Designing a minibinder against a rosid pentatricopeptide repeat protein

The site on this rosid pentatricopeptide repeat-containing protein is largely helical and mixes aromatic and aliphatic side chains with polar and charged ones. A 74-residue binder must cover the greasy parts without stranding polar groups away from water. All structures and binding changes here are computed predictions, not experimental observations.

Target: MRVEFKQVFDKLRGNKRFEMDTWGYNICIHAFGCWGDLGTSLSLFKEMKDSKLDSVCPDLSTYNSLIHVLCLVRKVNDALIVWEELKCSGHEPDAITYRILIQGCCKSYRLDEATKIFSEMENNGYNPDTIVYNSLIDGLFKARKVNEACQMFETMVQFGVRASTWTYNILIDGLFRNARAGAAYTLFCDLKKKGQFVDGVTYINP

Starting binder: MSKEERIEKAKERAKEVFEEIKKGGLSSNALLRIIAEIEDETKGSNPEDFDFFLGALFYYLLLELLKYKERNNR

The predicted pose of the binder on its target:
């Protein structure tokens, strides 16, 4: 689909009767960024900021899309700069902003920053959801911070955030990969005994 | 499942997501929320499936821009 998208994009850009609005820019910024063409994404963002059209103005979704694609290419520092630009633009970060930043930091092994952003999310009145906790727990296991990952899961439960099948798969996989196979097996058996559903992702052959 | 079958499944999912986004008024926030949810759902599966989904979703959204149908909903 990348080639087909590019063909349509080039056709749209060559048609002077077409004027992209904020929605169109956001789609293209996100798509090119997801395919690793950050140069086109940044060029389109600059076009939006330079535009004189009322229908073309960076909005919260523009900033969130750019933050997301920067995180995907492991440019977390640049994503944090865009986050500061968002704050200065008169827009307010939302739950999606915090989620994508936390996910990006976790994937890049920037756990201290992920934890700071998690605290800011809570301080601004946004409650972390299952996806946020899954990202932090998985990131902590991959950093070999087993006790911290387990504590994060306990915090998730204490706050009444519902664990998903993916939450339990992250826990079992993380314990197993960190030489805690006995604990992983005990957790699996306890969940099965209590009727908690855990799918067949239990790792016999990692 | 063949590569062609995985591609078709990803396209069907992308079309379902696209129709949901249209129903909600083509909000970019809804797009980001749904992308994040599907990315999380696909962590344990073939990473190519997420790429196929995204490619199809972006393509459907760009085709909608060509039709001019949803400009007045913003």
């Amino acid at each position: 689909m990348r080639v087909e998208f590019k063909q349509v994009f080039d056709k749209l850009r060559g048609n002077k009767r077409f004027e992209m609005d904020t929605w169109g820019y956001n789609i293209c910024i996100h798509a090119f960024g997801c395919w690793g063409d950050l140069g086109t994404s940044l060029s389109l963002f600059k076009e939006m900021k330079d535009s004189k059209l009322d229908s073309v103005c960076p909005d919260l979704s523009t900033y969130n899309s750019l933050i997301h694609v920067l995180c995907l290419v492991r440019k977390v520092n640049d994503a944090l700069i865009v986050w500061e630009e968002l704050k200065c633009s008169g827009h307010e970060p939302d739950a999606i902003t915090y989620r994508i930043l936390i996910q990006g930091c976790c994937k890049s092994y920037r756990l201290d920053e992920a934890t700071k952003i998690f605290s800011e999310m809570e301080n601004n009145g946004y409650n972390p959801d299952t996806i946020v906790y899954n990202s932090l727990i998985d990131g902590l296991f991959k950093a070999r911070k087993v006790n911290e990952a387990c504590q994060m899961f306990e915090t998730m439960v204490q706050f009444g955030v519902r664990a998903s099948t993916w939450t339990y798969n992250i826990l079992i996989d993380g314990l197993f990969r960190n030489a805690r196979a006995g604990a992983a097996y005990t957790l699996f058996c306890d969940l099965k005994k209590k009727g908690q559903f855990v799918d067949g992702v239990t790792y016999i052959n990692p | 499942m063949s590569k062609e079958e995985r591609i078709e499944k990803a396209k069907e999912r992308a079309k379902e997501v696209f129709e949901e986004i249209k129903k909600g008024g083509l909000s970019s926030n809804a797009l980001l929320r749904i992308i994040a949810e599907i990315e999380d759902e696909t962590k344990g599966s073939n990473p190519e499936d997420f790429d196929f989904f995204l490619g199809a979703l972006f393509y459907y959204l760009l085709l909608e821009l060509l039709k001019y149908k949803e400009r007045n909903n913003r």

Mutations are always in the binder. Each mutant is built on and compared with the template, the best design so far.

1. Y59E replaces a tyrosine on binder helix 3 that rests against target M1 and E4. The predicted effect is negative, and no reliable pose emerges. Glutamate probably suffers from losing the ring's packing surface and from bringing a negative charge near E4.

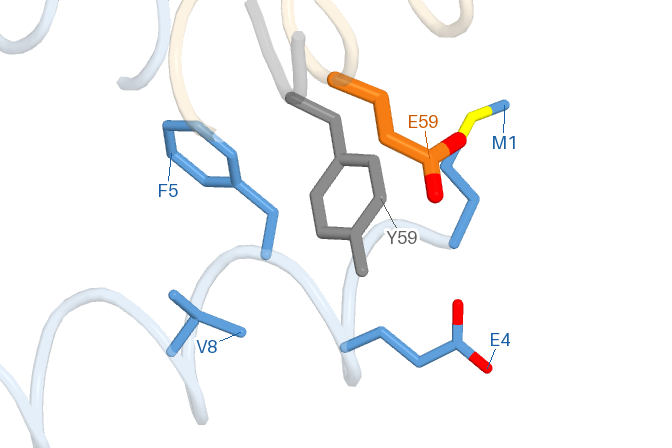
Y59E near target M1, E4, F5 and V8, with the old side chain gray, the new one orange and target residues blue. These views use one predicted model apiece and draw its polar contacts as dashes; some don't hold up in repeat predictions, and the text doesn't count them.

2. I35Q/Y59R changes the same tyrosine and a helix 2 isoleucine that grazes target H30 and H68. The pair is expected to hurt, and the binder cannot be placed with confidence. With both charges tried at 59, loss of the ring is a plausible common cause, although I35Q may contribute.

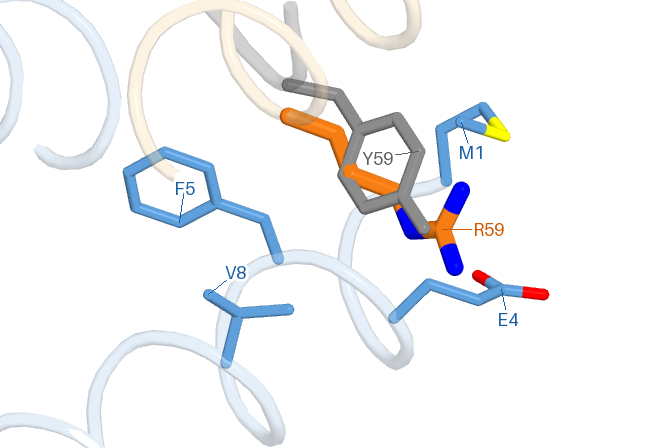
Y59R beside target M1, E4, F5 and V8.

3. L61Y alters a helix 3 leucine lying against target W23 and I27. It underperforms in silico, again without a dependable pose. This hydrophobic spot may fit leucine too closely to accept a hydroxyl-bearing ring.

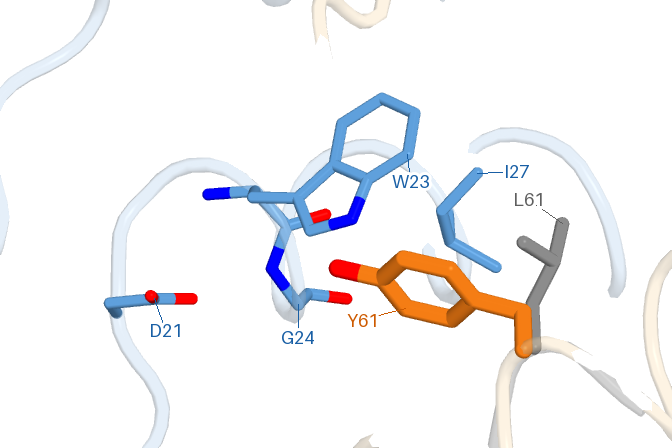
L61Y with target D21, W23, G24 and I27.

4. K43R swaps a loop lysine that only brushes target S135. The predicted effect is strongly positive, and this mutant becomes the template. Arginine packs against target W166, where its flat, charged guanidinium group probably suits the indole ring. Elsewhere, the backbone of binder S28 hydrogen-bonds to target S61 and binder L31 and I35 settle against target H30, while binder E37 leaves target I131.

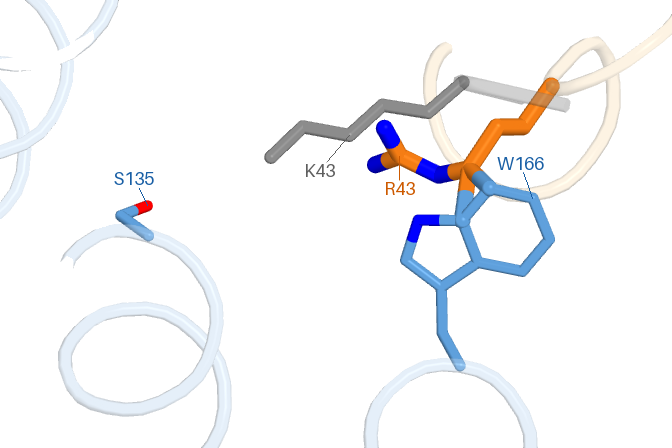
K43R with target S135 and W166.

5. Y60K/L61V changes helix 3 neighbors that touch target M1 and I27, respectively. The combination is expected to hurt badly, and no trustworthy pose is found. Both mutations trim hydrophobic surface, a likely cost, but their shares cannot be separated.

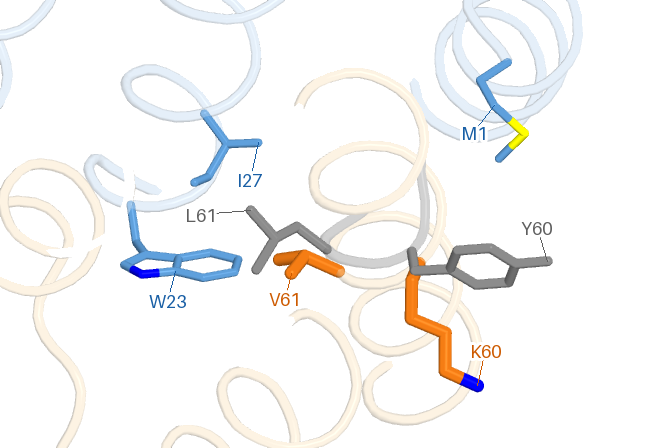
Y60K/L61V with target M1, W23 and I27.

6. V17H/L54V replaces a helix 1 valine with no lasting target contact and a helix 3 leucine that meets target C34. The predicted effect is neutral, so the template stays. The histidine packs and hydrogen-bonds with target W23, and binder A56 reaches target M1, but the shorter V54 loses C34. Gains and losses may cancel.

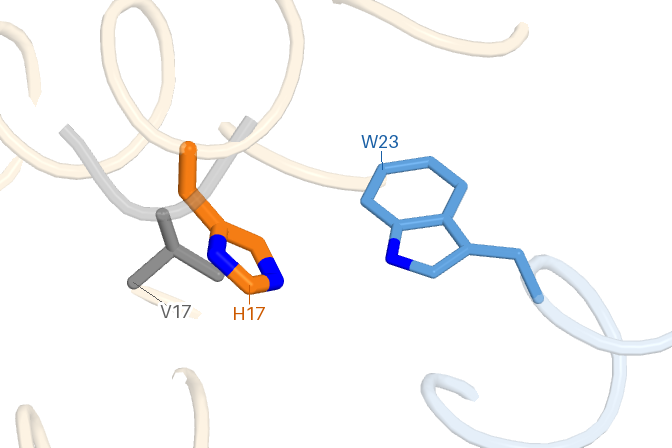
V17H next to target W23.

7. L31R changes a helix 2 leucine that leans on target H30. It outperforms the template in silico and is carried forward. Arginine lies along target N26 and hydrogen-bonds to H30, S61 and S65, although binder I35 slips off H30. A long side chain with several donors appears to suit this polar patch better than leucine, which offers none.

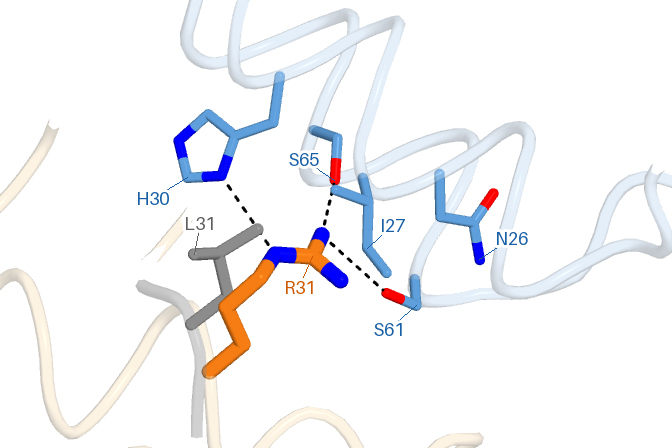
L31R among target N26, I27, H30, S61 and S65.

8. S28N/L65I mutates a loop serine at the edge of target S61 and a helix 3 leucine on target W23. Together they are expected to hurt. Yet N28 packs against S61, I65 touches target F18, W23, G24 and I27, and the backbone of binder L26 hydrogen-bonds to W23. These added contacts do not explain the result; isoleucine may simply fit the helix less well.

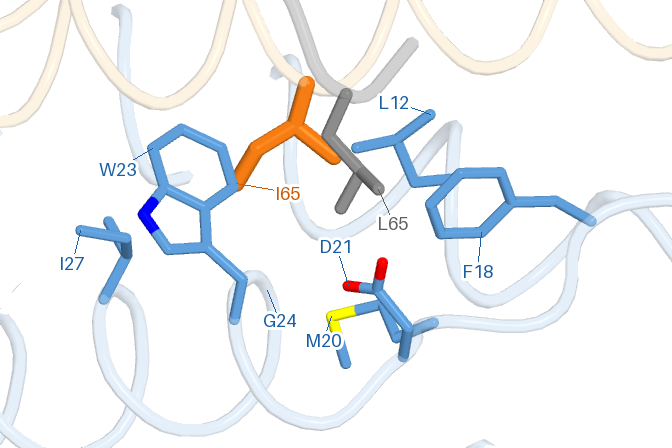
L65I surrounded by target L12, F18, M20, D21, W23, G24 and I27.

9. G55D/E64T alters two helix 3 residues, a glycine barely reaching target M1 and W35 and a glutamate with no stable target contact. The predicted effect is positive, and both mutations enter the template. D55 forms a salt bridge with target R2 and a hydrogen bond with W35, while T64 packs against target W23. Binder L62, L65 and E70 also gain target C28, L12 and F18, respectively. Charge pairing and extra packing could each help, and neither mutation is tested alone.

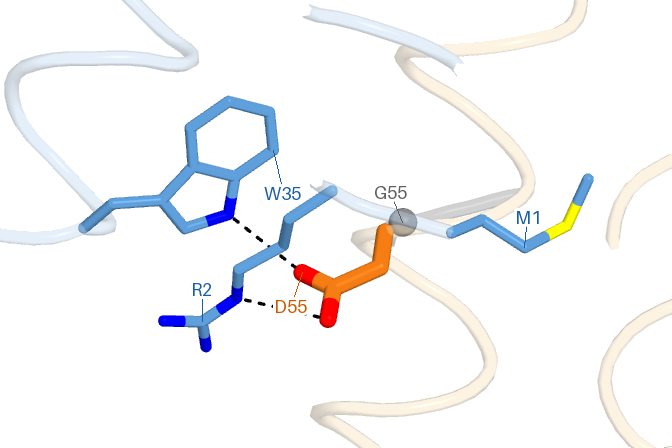
G55D with target M1, R2 and W35.

10. L32F/L65Y replaces two leucines, the first on helix 2 against target H30, N64, S65 and I96, the second against target L12 and W23. This mutant underperforms in silico. F32 keeps its partners and adds a backbone hydrogen bond to target R99. Y65 hydrogen-bonds to target D21 and spreads over F18, W23, G24 and I27, but leaves L12. The rings may shift the binder, since its R31, R33 and Y59 lose target N26, I96 and V8, respectively.

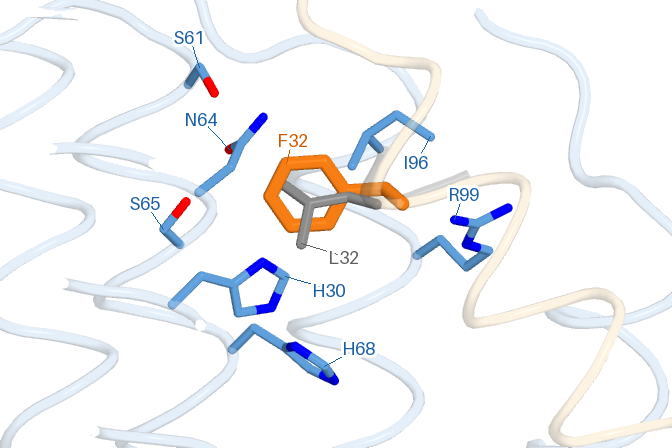
L32F amid target H30, S61, N64, S65, H68, I96 and R99.

11. I7E changes a helix 1 isoleucine with no persistent target contact. Predicted binding is essentially unchanged, and the mutation is not kept. The glutamate finds no partner either, which probably explains the indifference.

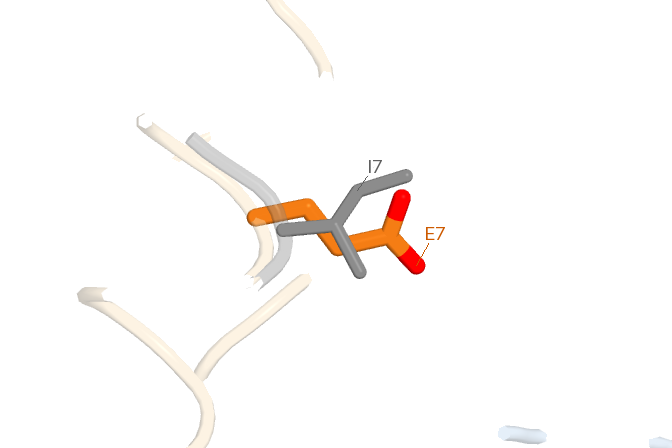
I7E, with no target residue close enough to draw.

12. I21K changes another helix 1 isoleucine that makes no regular contact with the target. The predicted effect is negative. Lysine reaches target W23, but binder L26 loses W23 and binder R33 loses target I96, amid other rearrangements. The isoleucine may help support the binder's own fold.

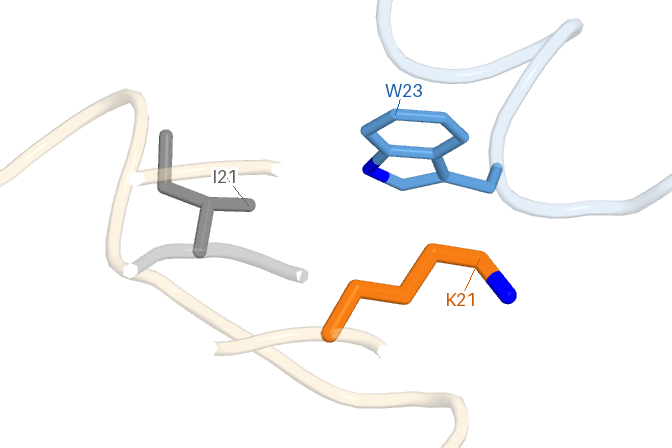
I21K near target W23, with the old binder laid onto the new pose.

13. R33D/L65Y replaces a helix 2 arginine resting on target I96 and the leucine on target L12 and W23. The pair is expected to hurt. D33 keeps I96 and forms a salt bridge with target R99, and Y65 again bonds to target D21 while leaving L12. Binder L62 loses target F9 and L12, and binder Y59 loses target V8. The new polar bonds apparently fail to repay the lost hydrophobic packing.

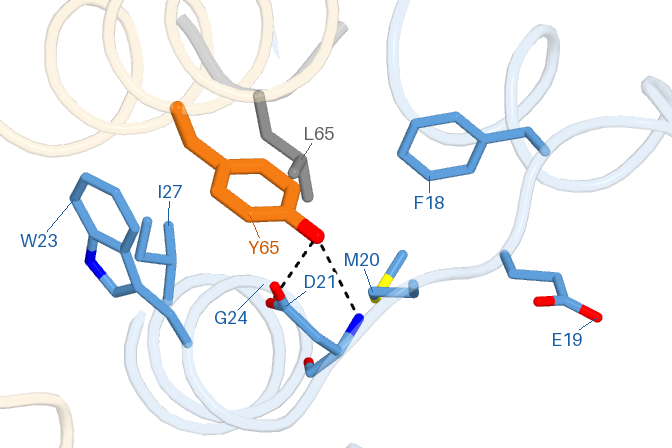
L65Y with target F18, E19, M20, D21, W23, G24 and I27.

14. L32F/L66I combines the change at the leucine on target H30, N64, S65 and I96 with one at a helix 3 leucine touching target V8, K11, L12 and F18. In silico, it underperforms the template. F32 adds target I100, while I66 retains only V8 and L12. Binder R31, R33 and Y59 lose the same contacts as in mutant 10, hinting that the shared phenylalanine displaces them, though it is never tested alone.

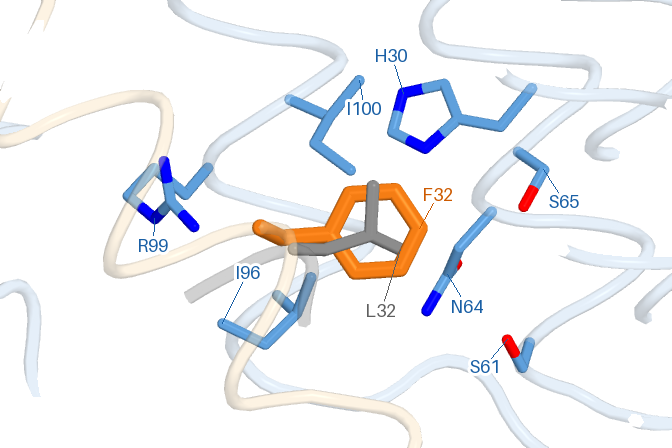
L32F with target H30, S61, N64, S65, I96, R99 and I100.

15. D55E lengthens the aspartate that pairs with target R2 and hydrogen-bonds to W35. The predicted effect is strongly negative, with no credible pose remaining. Because the charge is the same, the extra methylene probably crowds a spot that accommodates glycine or aspartate.

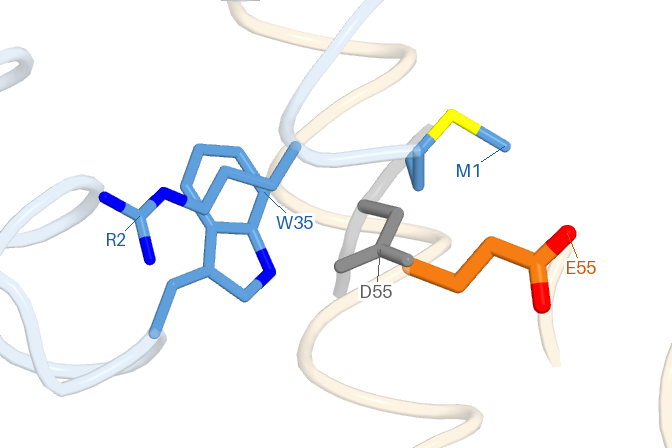
D55E beside target M1, R2 and W35.

The best design is mutant 9, carrying L31R/K43R/G55D/E64T. It far outperforms the starting binder in silico, with a confidently modelled interface.

Final binder: MSKEERIEKAKERAKEVFEEIKKGGLSSNARLRIIAEIEDETRGSNPEDFDFFLDALFYYLLLTLLKYKERNNR

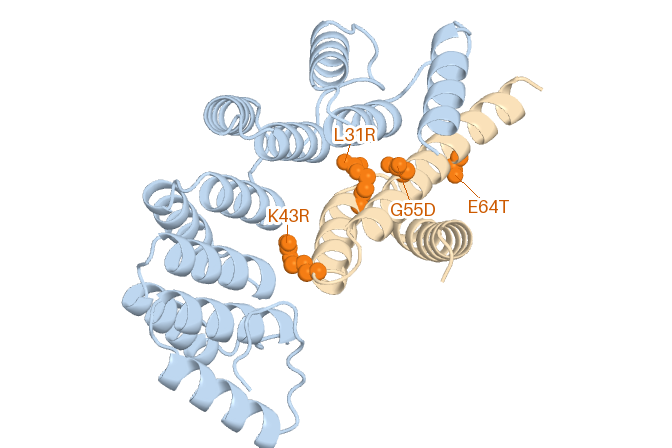
The final complex, with the target pale blue, the binder pale orange and side chains that differ from the start as orange spheres.

The predictions favor a hydrophobic face on binder helix 3, with F58, Y59 and leucines at 61, 62, 65 and 66 covering target F5, V8, L12, W23 and I27. On helix 2, they favor keeping L32 against target H30 and I96. Around this core they favor arginine at 43 for target W166, arginine at 31 for target H30, S61 and S65, and a short acid at 55 for target R2 and W35, accompanied by threonine at 64. They disfavor charge at binder 59, lysine at 21 and glutamate at 55. Aromatic or β-branched replacements for the core leucines also look best avoided, even when they add contacts, although most are tested only in pairs.